Target, an alpha/beta fold hydrolase from Escherichia coli: MRNNIENIDMKTQNKLSFSENGPYNNKHGFPPMFFLYNTTLGENFFERQISFFSYRYRTFSVSISNDTCGDTTCSHTENDLKHHGNRIIALADSMNIKKFIICCVSENSNIALNTGAIYHDRVCGIILIGASFLDKKKINIVNPQPIKTITQPVLLLYGEHENGSITYPSEKINSKIKHPRVVMIPDGDKPVNRKQYSFTNNVIQYWLNDYFC

Starting binder, a nanobody: EVQLVESGGGLVQPGGSLRLSCAASGFTFSFFYWIHWVRRAPGKGEELVARIALANGATYYADSVKGRFTISADISKNTAYLQMNSLRVEDTAVYYCARSPFIFDGDKPPGYFDHWGQGTLVTVSS

Predicted starting complex, target first:
């Protein structure tokens, strides 16, 4: 396990705190996976995914430090989203990573979706975990140049018992995401990546196999 | 062609047991599906009785049947089962086997059933 925790945000810095794992089978050719966490989630939030995927995949646990949405439902300004996207790309560049997958909770979906829209030749897939992407008010792609569309594969997964969600915003998803795969995890509770980690990992693995093998 | 064929229904006294079978053809029981048992009692709408996720064996039971009914699947026989114990008069219904994918393409809500069987009648009466 390789930990690189140096992250100095000195006004113009684009460095992010991160740790790296795998691939431990020494096979390459799959896009690296970036798991984005913040201080609320903590650095171990995706530990079950990293443990499972680091055998075959190069995996990163990446801090999105000091988000402006810490206490509330997150809606980043265009400048905030561009800043987060640029820092993620700068990290990938520092590691000579040309294409990668972003995985985050759906509360941070605006960061992932806008980075994917702006840098569609770099972000080759997106995984969103949690039912909050089903709320029409929380999907907000602020960059108008891609006409609010994501052409990369997007996996959206949530637990059956999250928020008692009855609304499925298929029209909003279809208008903004061209290749969605939506998965409701049976008997799942928030956060499904920890509470139903085996099912979550299998769903992610099948999606990876369909799009990235 | 995908088909689901139920069997095992019949007349039984209260407190008795029945085992329903749902034989699938035209697809293989696989990671991508839930198998459900749904019942329709006379004059009533559909009630989800039990569900099993083929990928991990996760089950759901309606409160009205918990502790009395057990859903299972035999992947090698492409067949799902509903074991019904301690049957009550209110369990009288036509029981349907239904399949739903847990991977959704955006036009259908979660829990969408893409294939149904013809149903098997269970009558519980003294």
């Amino acid at each position: 396990m390789r930990n690189n925790i140096e992250n100095i945000d000195m006004k113009t810095q684009n460095k992010l705190s991160f740790s790296e794992n795998g691939p431990y089978n020494n096979k390459h050719g799959f896009p690296p996976m970036f798991f984005l966490y913040n201080t609320t989630l903590g650095e171990n939030f995706f530990e079950r995914q990293i443990s499972f995927f680091s055998y075959r995949y190069r995996t990163f646990s990446v801090s999105i430090s000091n988000d402006t949405c810490g206490d509330t439902t997150c809606s980043h300004t265009e400048n905030d989203l561009k800043h987060h996207g640029n820092r993620i790309i700068a990290l990938a560049d520092s590691m000579n990573i040309k294409k990668f997958i972003i995985c985050c909770v759906s509360e941070n979906s605006n960061i992932a979706l806008n980075t994917g829209a702006i840098y569609h030749d770099r972000v080759c897939g997106i995984i969103l975990i949690g039912a909050s992407f089903l709320d029409k008010k929380k999907i907000n792609i602020v960059n108008p140049q891609p006409i609010k569309t994501i052409t990369q594969p997007v996996l959206l997964l949530y637990g059956e018992h999250e928020n008692g969600s009855i609304t499925y915003p298929s029209e909003k998803i279809n208008s903004k995401i061209k290749h969605p795969r939506v998965v409701m995890i049976p008997d799942g509770d928030k956060p499904v990546n920890r509470k139903q980690y085996s099912f979550t990992n299998n769903v992610i693995q099948y999606w990876l196999n369909d799009y990235f093998c | 062609e995908v088909q689901l064929v139920e069997s095992g229904g019949g007349l039984v006294q209260p407190g008795g047991s029945l085992r329903l079978s749902c034989a699938a053809s035209g697809f293989t029981f696989s990671f991508f599906y839930w198998i459900h048992w749904v019942r329709r009692a006379p004059g009533k709408g559909e009630e989800l009785v039990a569900r099993i996720a083929l990928a991990n064996g996760a089950t759901y039971y309606a409160d009205s049947v918990k502790g009395r009914f057990t859903i299972s699947a035999d992947i090698s026989k492409n067949t799902a089962y509903l074991q019904m114990n301690s049957l009550r008069v209110e369990d009288t219904a036509v029981y349907y086997c239904a399949r739903s994918p847990f991977i959704f393409d955006g036009d259908k809500p979660p829990g969408y059933f893409d294939h149904w069987g013809q149903g098997t009648l269970v009558t519980v009466s003294s």

The site centres on the target's strand residues P180 to I185, with loop residues E160, Y168, P186 and D187 and helix residues F199, V203 and Y206 around them. Numbering is sequential along each chain and follows no antibody scheme. All structures and binding changes here are computed predictions, not measurements.

## Variant 1: A53→Y

Problem: Binder A53 lies in CDR2, with unknown partners because the starting design has no reliable pose. Does A53→Y compromise recognition of the target?

Solution: Yes, predicted recognition is compromised. The pose stays uncertain, though a large aromatic ring may need more room than this position offers.

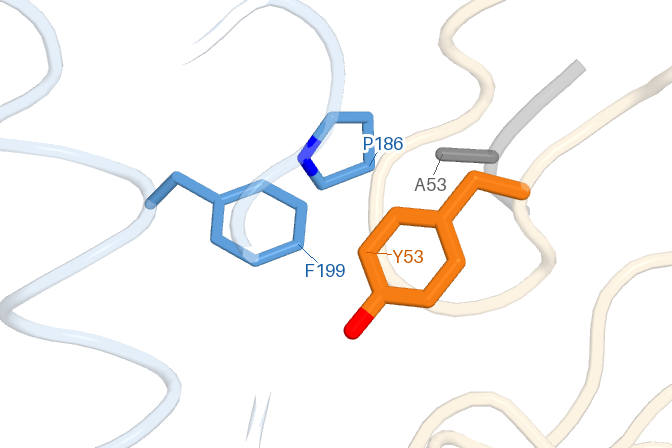
A53→Y near target P186 and F199, with the old side chain gray, the new one orange and target residues blue. In every panel, a dashed line is a polar contact in that particular model; some don't hold up in repeat predictions, and the text doesn't count them.

## Variant 2: G106→V

Problem: Binder G106, in CDR3, has no established contacts. Could you tell me whether G106→V improves affinity?

Solution: No, predicted affinity drops. No clear pose emerges, but valine branches close to the backbone and may restrict a turn that glycine allows.

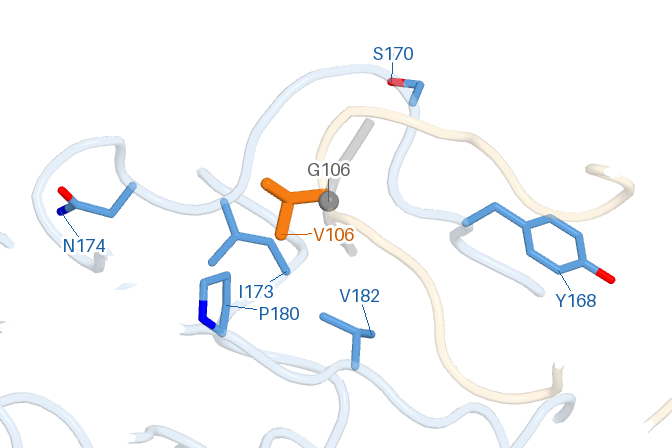
G106→V near target Y168, P180 and V182.

## Variant 3: F102→I/G106→L

Problem: Neither CDR3 residue has known partners. Can I order F102→I/G106→L without worrying about losing binding?

Solution: Yes, predicted binding holds about steady, still without a dependable pose. Removing a ring and enlarging a glycine could each be neutral or could cancel out. Neither edit is kept.

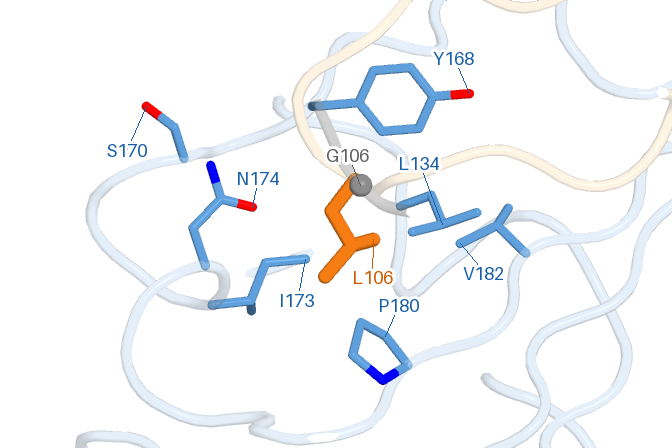
G106→L near target Y168, I173 and V182.

## Variant 4: A53→I

Problem: A branched hydrocarbon replaces the CDR2 alanine, whose contacts remain unknown. Is binding diminished in the A53→I variant?

Solution: Yes, modelled binding is diminished. The placement is unresolved, but since isoleucine and tyrosine differ in chemistry, their shared bulk is a plausible cause.

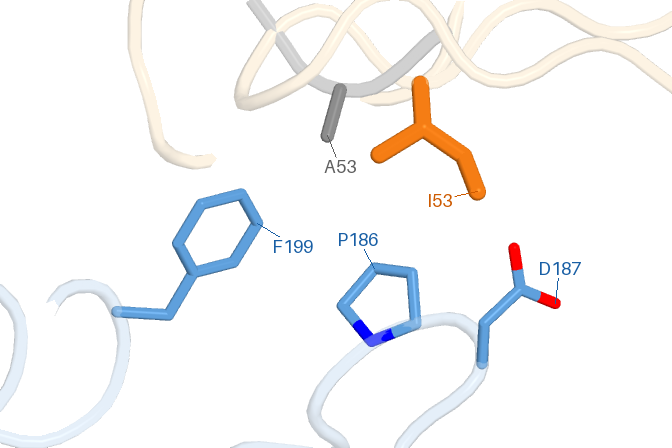
A53→I near target P186, D187 and F199.

## Variant 5: P110→T

Problem: Binder P110 sits in CDR3, with no contacts yet assignable. Assess whether P110→T is likely to gain or lose affinity.

Solution: It is predicted to lose affinity. With no trustworthy pose, contacts cannot explain why this small polar residue fares worse than proline.

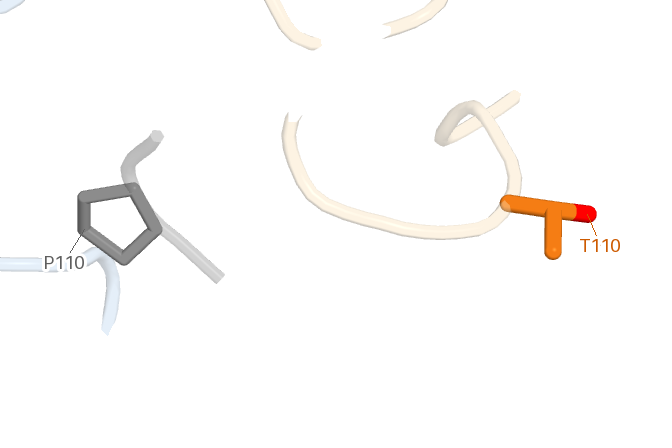
P110→T, with the old binder laid onto the new pose and no target residue close enough to draw.

## Variant 6: D107→S

Problem: Binder D107 is an acidic CDR3 residue with undetermined partners. Does D107→S compromise recognition?

Solution: No, computed recognition is essentially unaffected. The pose remains unsettled, and the charge seems to matter little in this background. Aspartate stays.

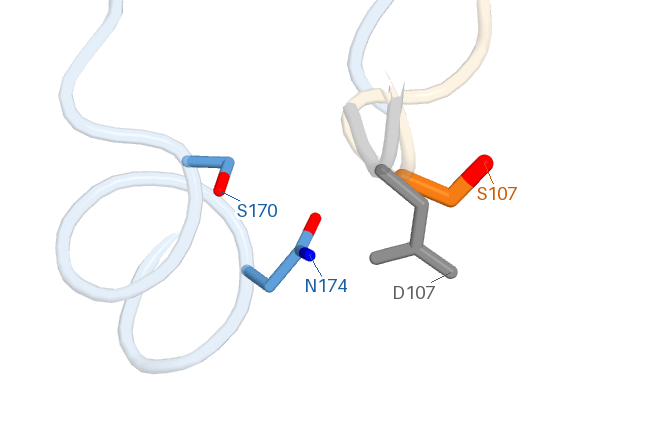
D107→S near target S170 and N174.

## Variant 7: A53→W

Problem: Binder A53 still has no defined partner. I'd be obliged if you could tell me whether A53→W improves affinity.

Solution: No, predicted affinity drops, again without a clear pose. Tyrosine, isoleucine and tryptophan all do worse than alanine, suggesting that this position needs a small side chain.

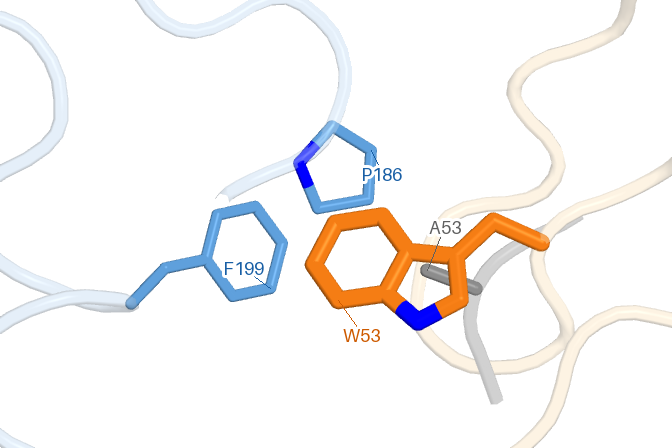
A53→W near target P186 and F199.

## Variant 8: F104→W

Problem: Binder F104 is a CDR3 aromatic whose contacts are unknown. Can I order F104→W without risking binding?

Solution: Yes, binding is expected to improve. A credible pose appears, with the W104 backbone hydrogen-bonded to that of target V182. Phenylalanine has the same backbone, so the larger ring presumably helps by settling the loop against the strand. This becomes the best design so far.

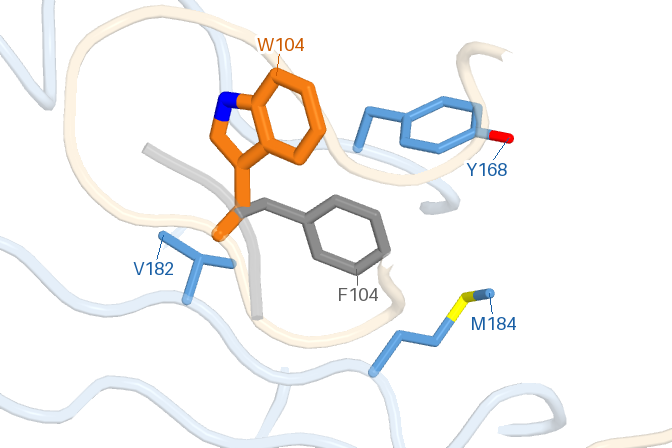
F104→W near target Y168, V182 and M184.

## Variant 9: R51→S/D105→E

Problem: Binder R51 in CDR2 and D105 in CDR3 form salt bridges with target E160 and R181, respectively. Is binding diminished in the R51→S/D105→E variant?

Solution: Yes, predicted binding is greatly diminished, and the pose becomes unreliable. Serine cannot form a salt bridge, while glutamate keeps its charge but reaches farther. Either edit could be responsible.

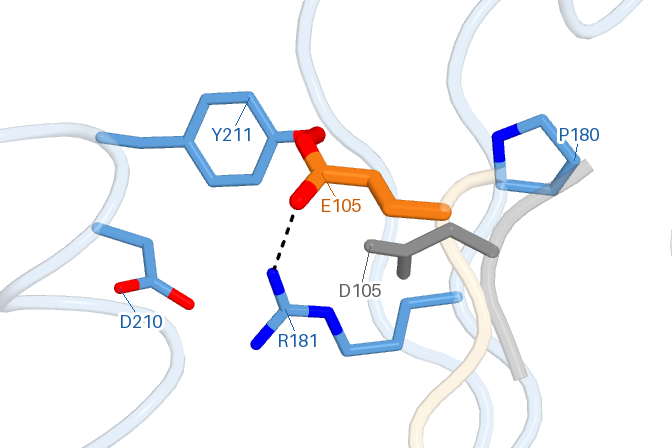
D105→E near target P180, R181 and D210.

## Variant 10: P110→L

Problem: Binder P110 now rests against target Y168 and hydrogen-bonds to it through the backbone. Assess whether P110→L is likely to gain or lose affinity.

Solution: Likely neither; predicted affinity holds. L110 only grazes target P169, S170 and V182, so proline's contacts seem dispensable. A nonpolar replacement may suit better than threonine, although the backgrounds differ. Proline stays.

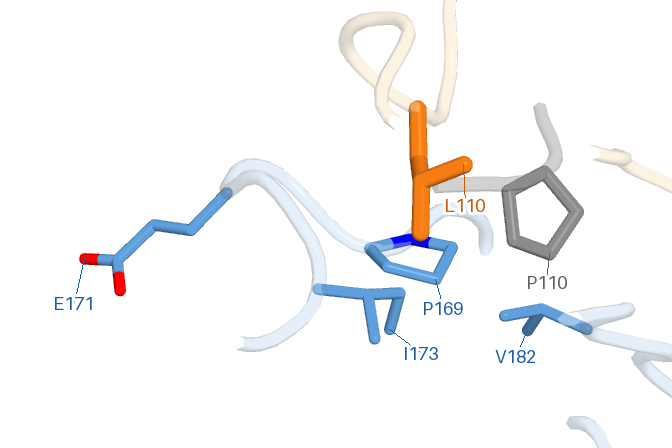
P110→L near target P169 and V182, with the old binder laid onto the new pose.

## Variant 11: F102→W/G106→K

Problem: In CDR3, F102 nestles against target V183, P186 and F199, while G106 brushes target P180. Does F102→W/G106→K compromise recognition?

Solution: Yes, modelled recognition is compromised and the placement turns uncertain. Tryptophan may overfill the hydrophobic patch, or the long, charged lysine may disturb the loop; their effects cannot be separated.

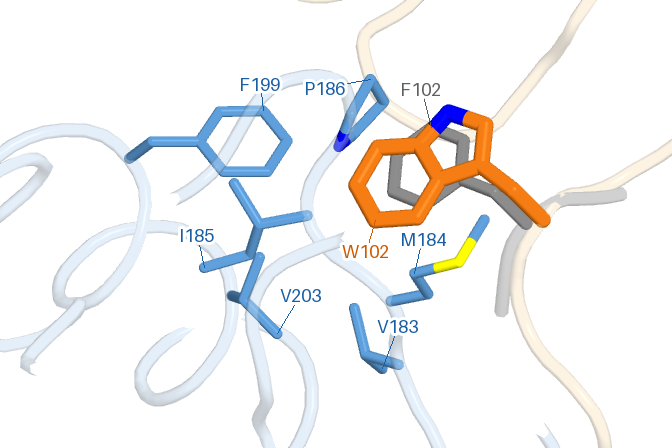
F102→W near target V183, P186 and F199.

## Variant 12: I103→L

Problem: Binder I103, in CDR3, lies against target R181 and V183. Would you kindly tell me whether I103→L improves affinity?

Solution: Yes, predicted affinity improves. L103 keeps those partners and also reaches target Y206. Moving the branch farther from the backbone probably lets an equally sized side chain span strand and helix. The edit is carried forward.

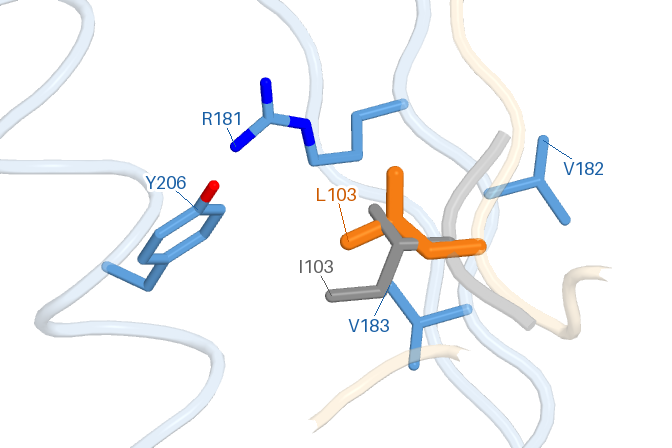
I103→L near target R181, V183 and Y206.

## Variant 13: T28→S

Problem: Binder T28, in CDR1, makes no consistent contact with the target. Can I order T28→S without worrying about losing binding?

Solution: Yes, binding is predicted to improve greatly, and the edit is kept. S28 has no lasting contact either. Elsewhere, binder N56 and A58 now meet target P186 and D187, respectively, and the binder's P101 backbone hydrogen-bonds to target Y168. Removing a methyl group may let the loops settle differently, but the contacts do not show how.

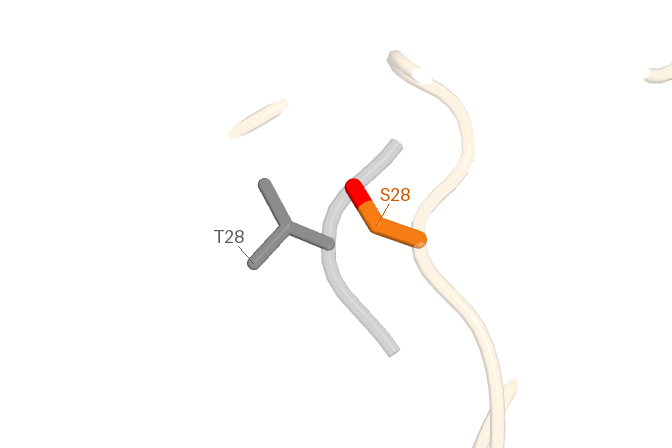
T28→S, with no target residue close enough to draw.

## Variant 14: P101→L

Problem: Binder P101, in CDR3, makes that backbone hydrogen bond to target Y168. Is binding diminished in the P101→L variant?

Solution: Yes, computed binding is sharply diminished. L101 finds no stable partner. Binder F32 gains contact with target V203, but binder W34, G106 and D107 lose their respective interactions with target P186, P180 and K172. Such scattered losses suggest that proline's rigid ring shapes the whole loop.

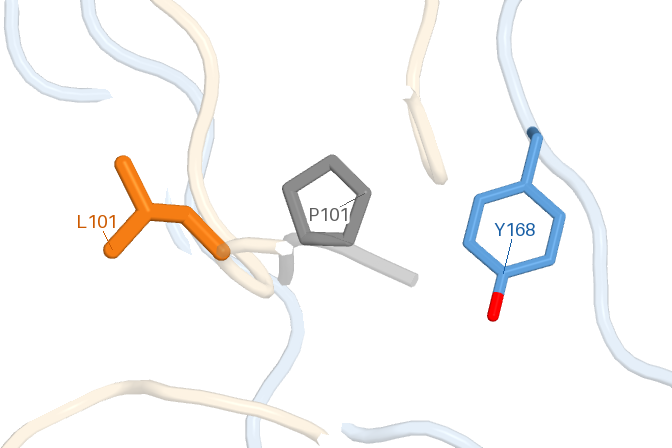
P101→L near target Y168.

## Variant 15: A58→N/W104→F

Problem: Binder A58, in CDR2, touches target P186 and D187. Binder W104 presses against target Y168, P169 and V182 and pairs with the V182 backbone. Assess whether A58→N/W104→F is likely to gain or lose affinity.

Solution: It is predicted to lose much affinity, and no reliable pose survives. Undoing the gain of variant 8 probably contributes, though the larger, polar asparagine may also fit poorly.

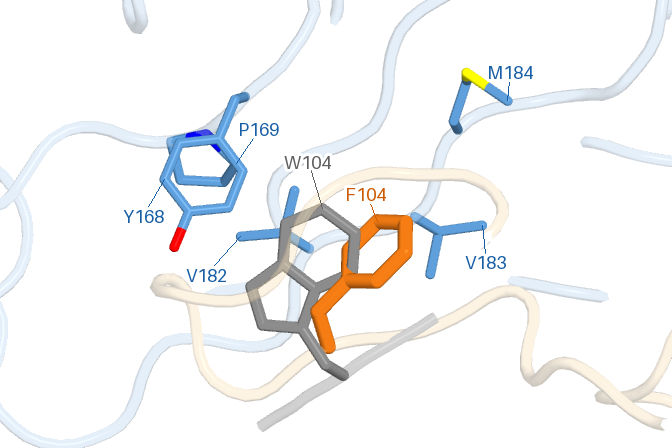
W104→F near target Y168, P169 and V182.

## Variant 16: L54→P/D107→E

Problem: Binder L54, in CDR2, has no regular target partner. Binder D107 leans on target K172 and shares a backbone hydrogen bond with target I173. Could you tell me whether L54→P/D107→E improves affinity?

Solution: Yes, predicted affinity improves, and both edits are kept. P54 likewise lacks a partner, E107 only skims target Y168, and binder P109 loses contact with target P169, S170 and E171. The contacts do not explain the gain; proline might stiffen CDR2, or glutamate might reposition CDR3.

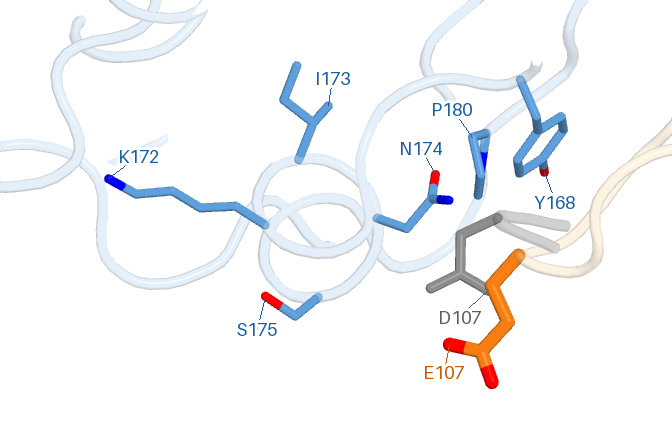
D107→E near target Y168, K172 and I173.

## Variant 17: R51→L/N56→D

Problem: In CDR2, R51 forms its salt bridge with target E160, while N56 touches target P186 and F199 and hydrogen-bonds to the P186 backbone. Does R51→L/N56→D compromise recognition?

Solution: Yes, predicted recognition is severely compromised, leaving the pose undefined. Leucine cannot pair with a charge, and aspartate lacks asparagine's hydrogen-bond donor. Both variants that remove R51 fare badly, which suggests the bridge matters, but neither isolates it.

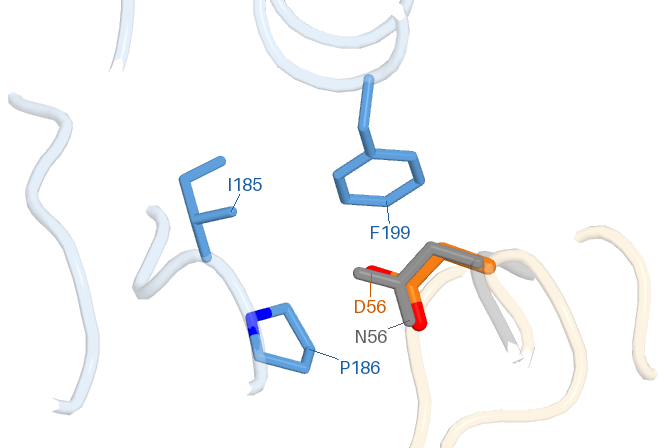
N56→D near target I185, P186 and F199, with the variant laid onto the earlier design's pose.

## The design and its interface

The best design overall is variant 16, which carries T28→S/L54→P/I103→L/F104→W/D107→E. It has a confidently modelled interface and is predicted to bind far better than the start.

Its sequence: EVQLVESGGGLVQPGGSLRLSCAASGFSFSFFYWIHWVRRAPGKGEELVARIAPANGATYYADSVKGRFTISADISKNTAYLQMNSLRVEDTAVYYCARSPFLWDGEKPPGYFDHWGQGTLVTVSS

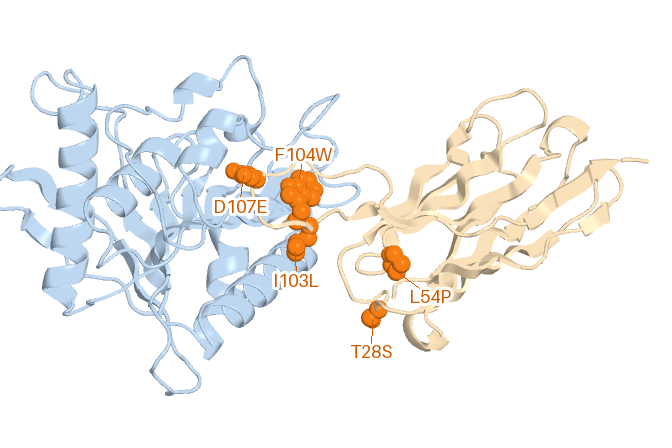
The final complex, with the target pale blue, the binder pale orange and side chains that differ from the start as orange spheres.

The predictions favor a CDR3 that runs along the target's strand, with binder F102, W104 and G106 pairing backbone to backbone with target M184, V182 and P180, respectively. The preferred side chains are tryptophan at 104 against target Y168, leucine at 103 reaching target Y206, and proline at 101, probably for loop shape. Away from the interface, serine is preferred to threonine at 28.

Binder F32, W34, A53, A55, N56, A58 and F102 cover the hydrophobic surface around target P186 and F199, with N56 adding a hydrogen bond. Complementary charges complete the fit: binder R51 faces target E160, and binder D105 faces target R181.

The predictions argue against bulk at binder position 53, leucine at 101, valine at 106 and threonine at 110. On the weaker evidence of paired edits, they also favor preserving both salt bridges and N56, and avoiding larger side chains at 58 and 102.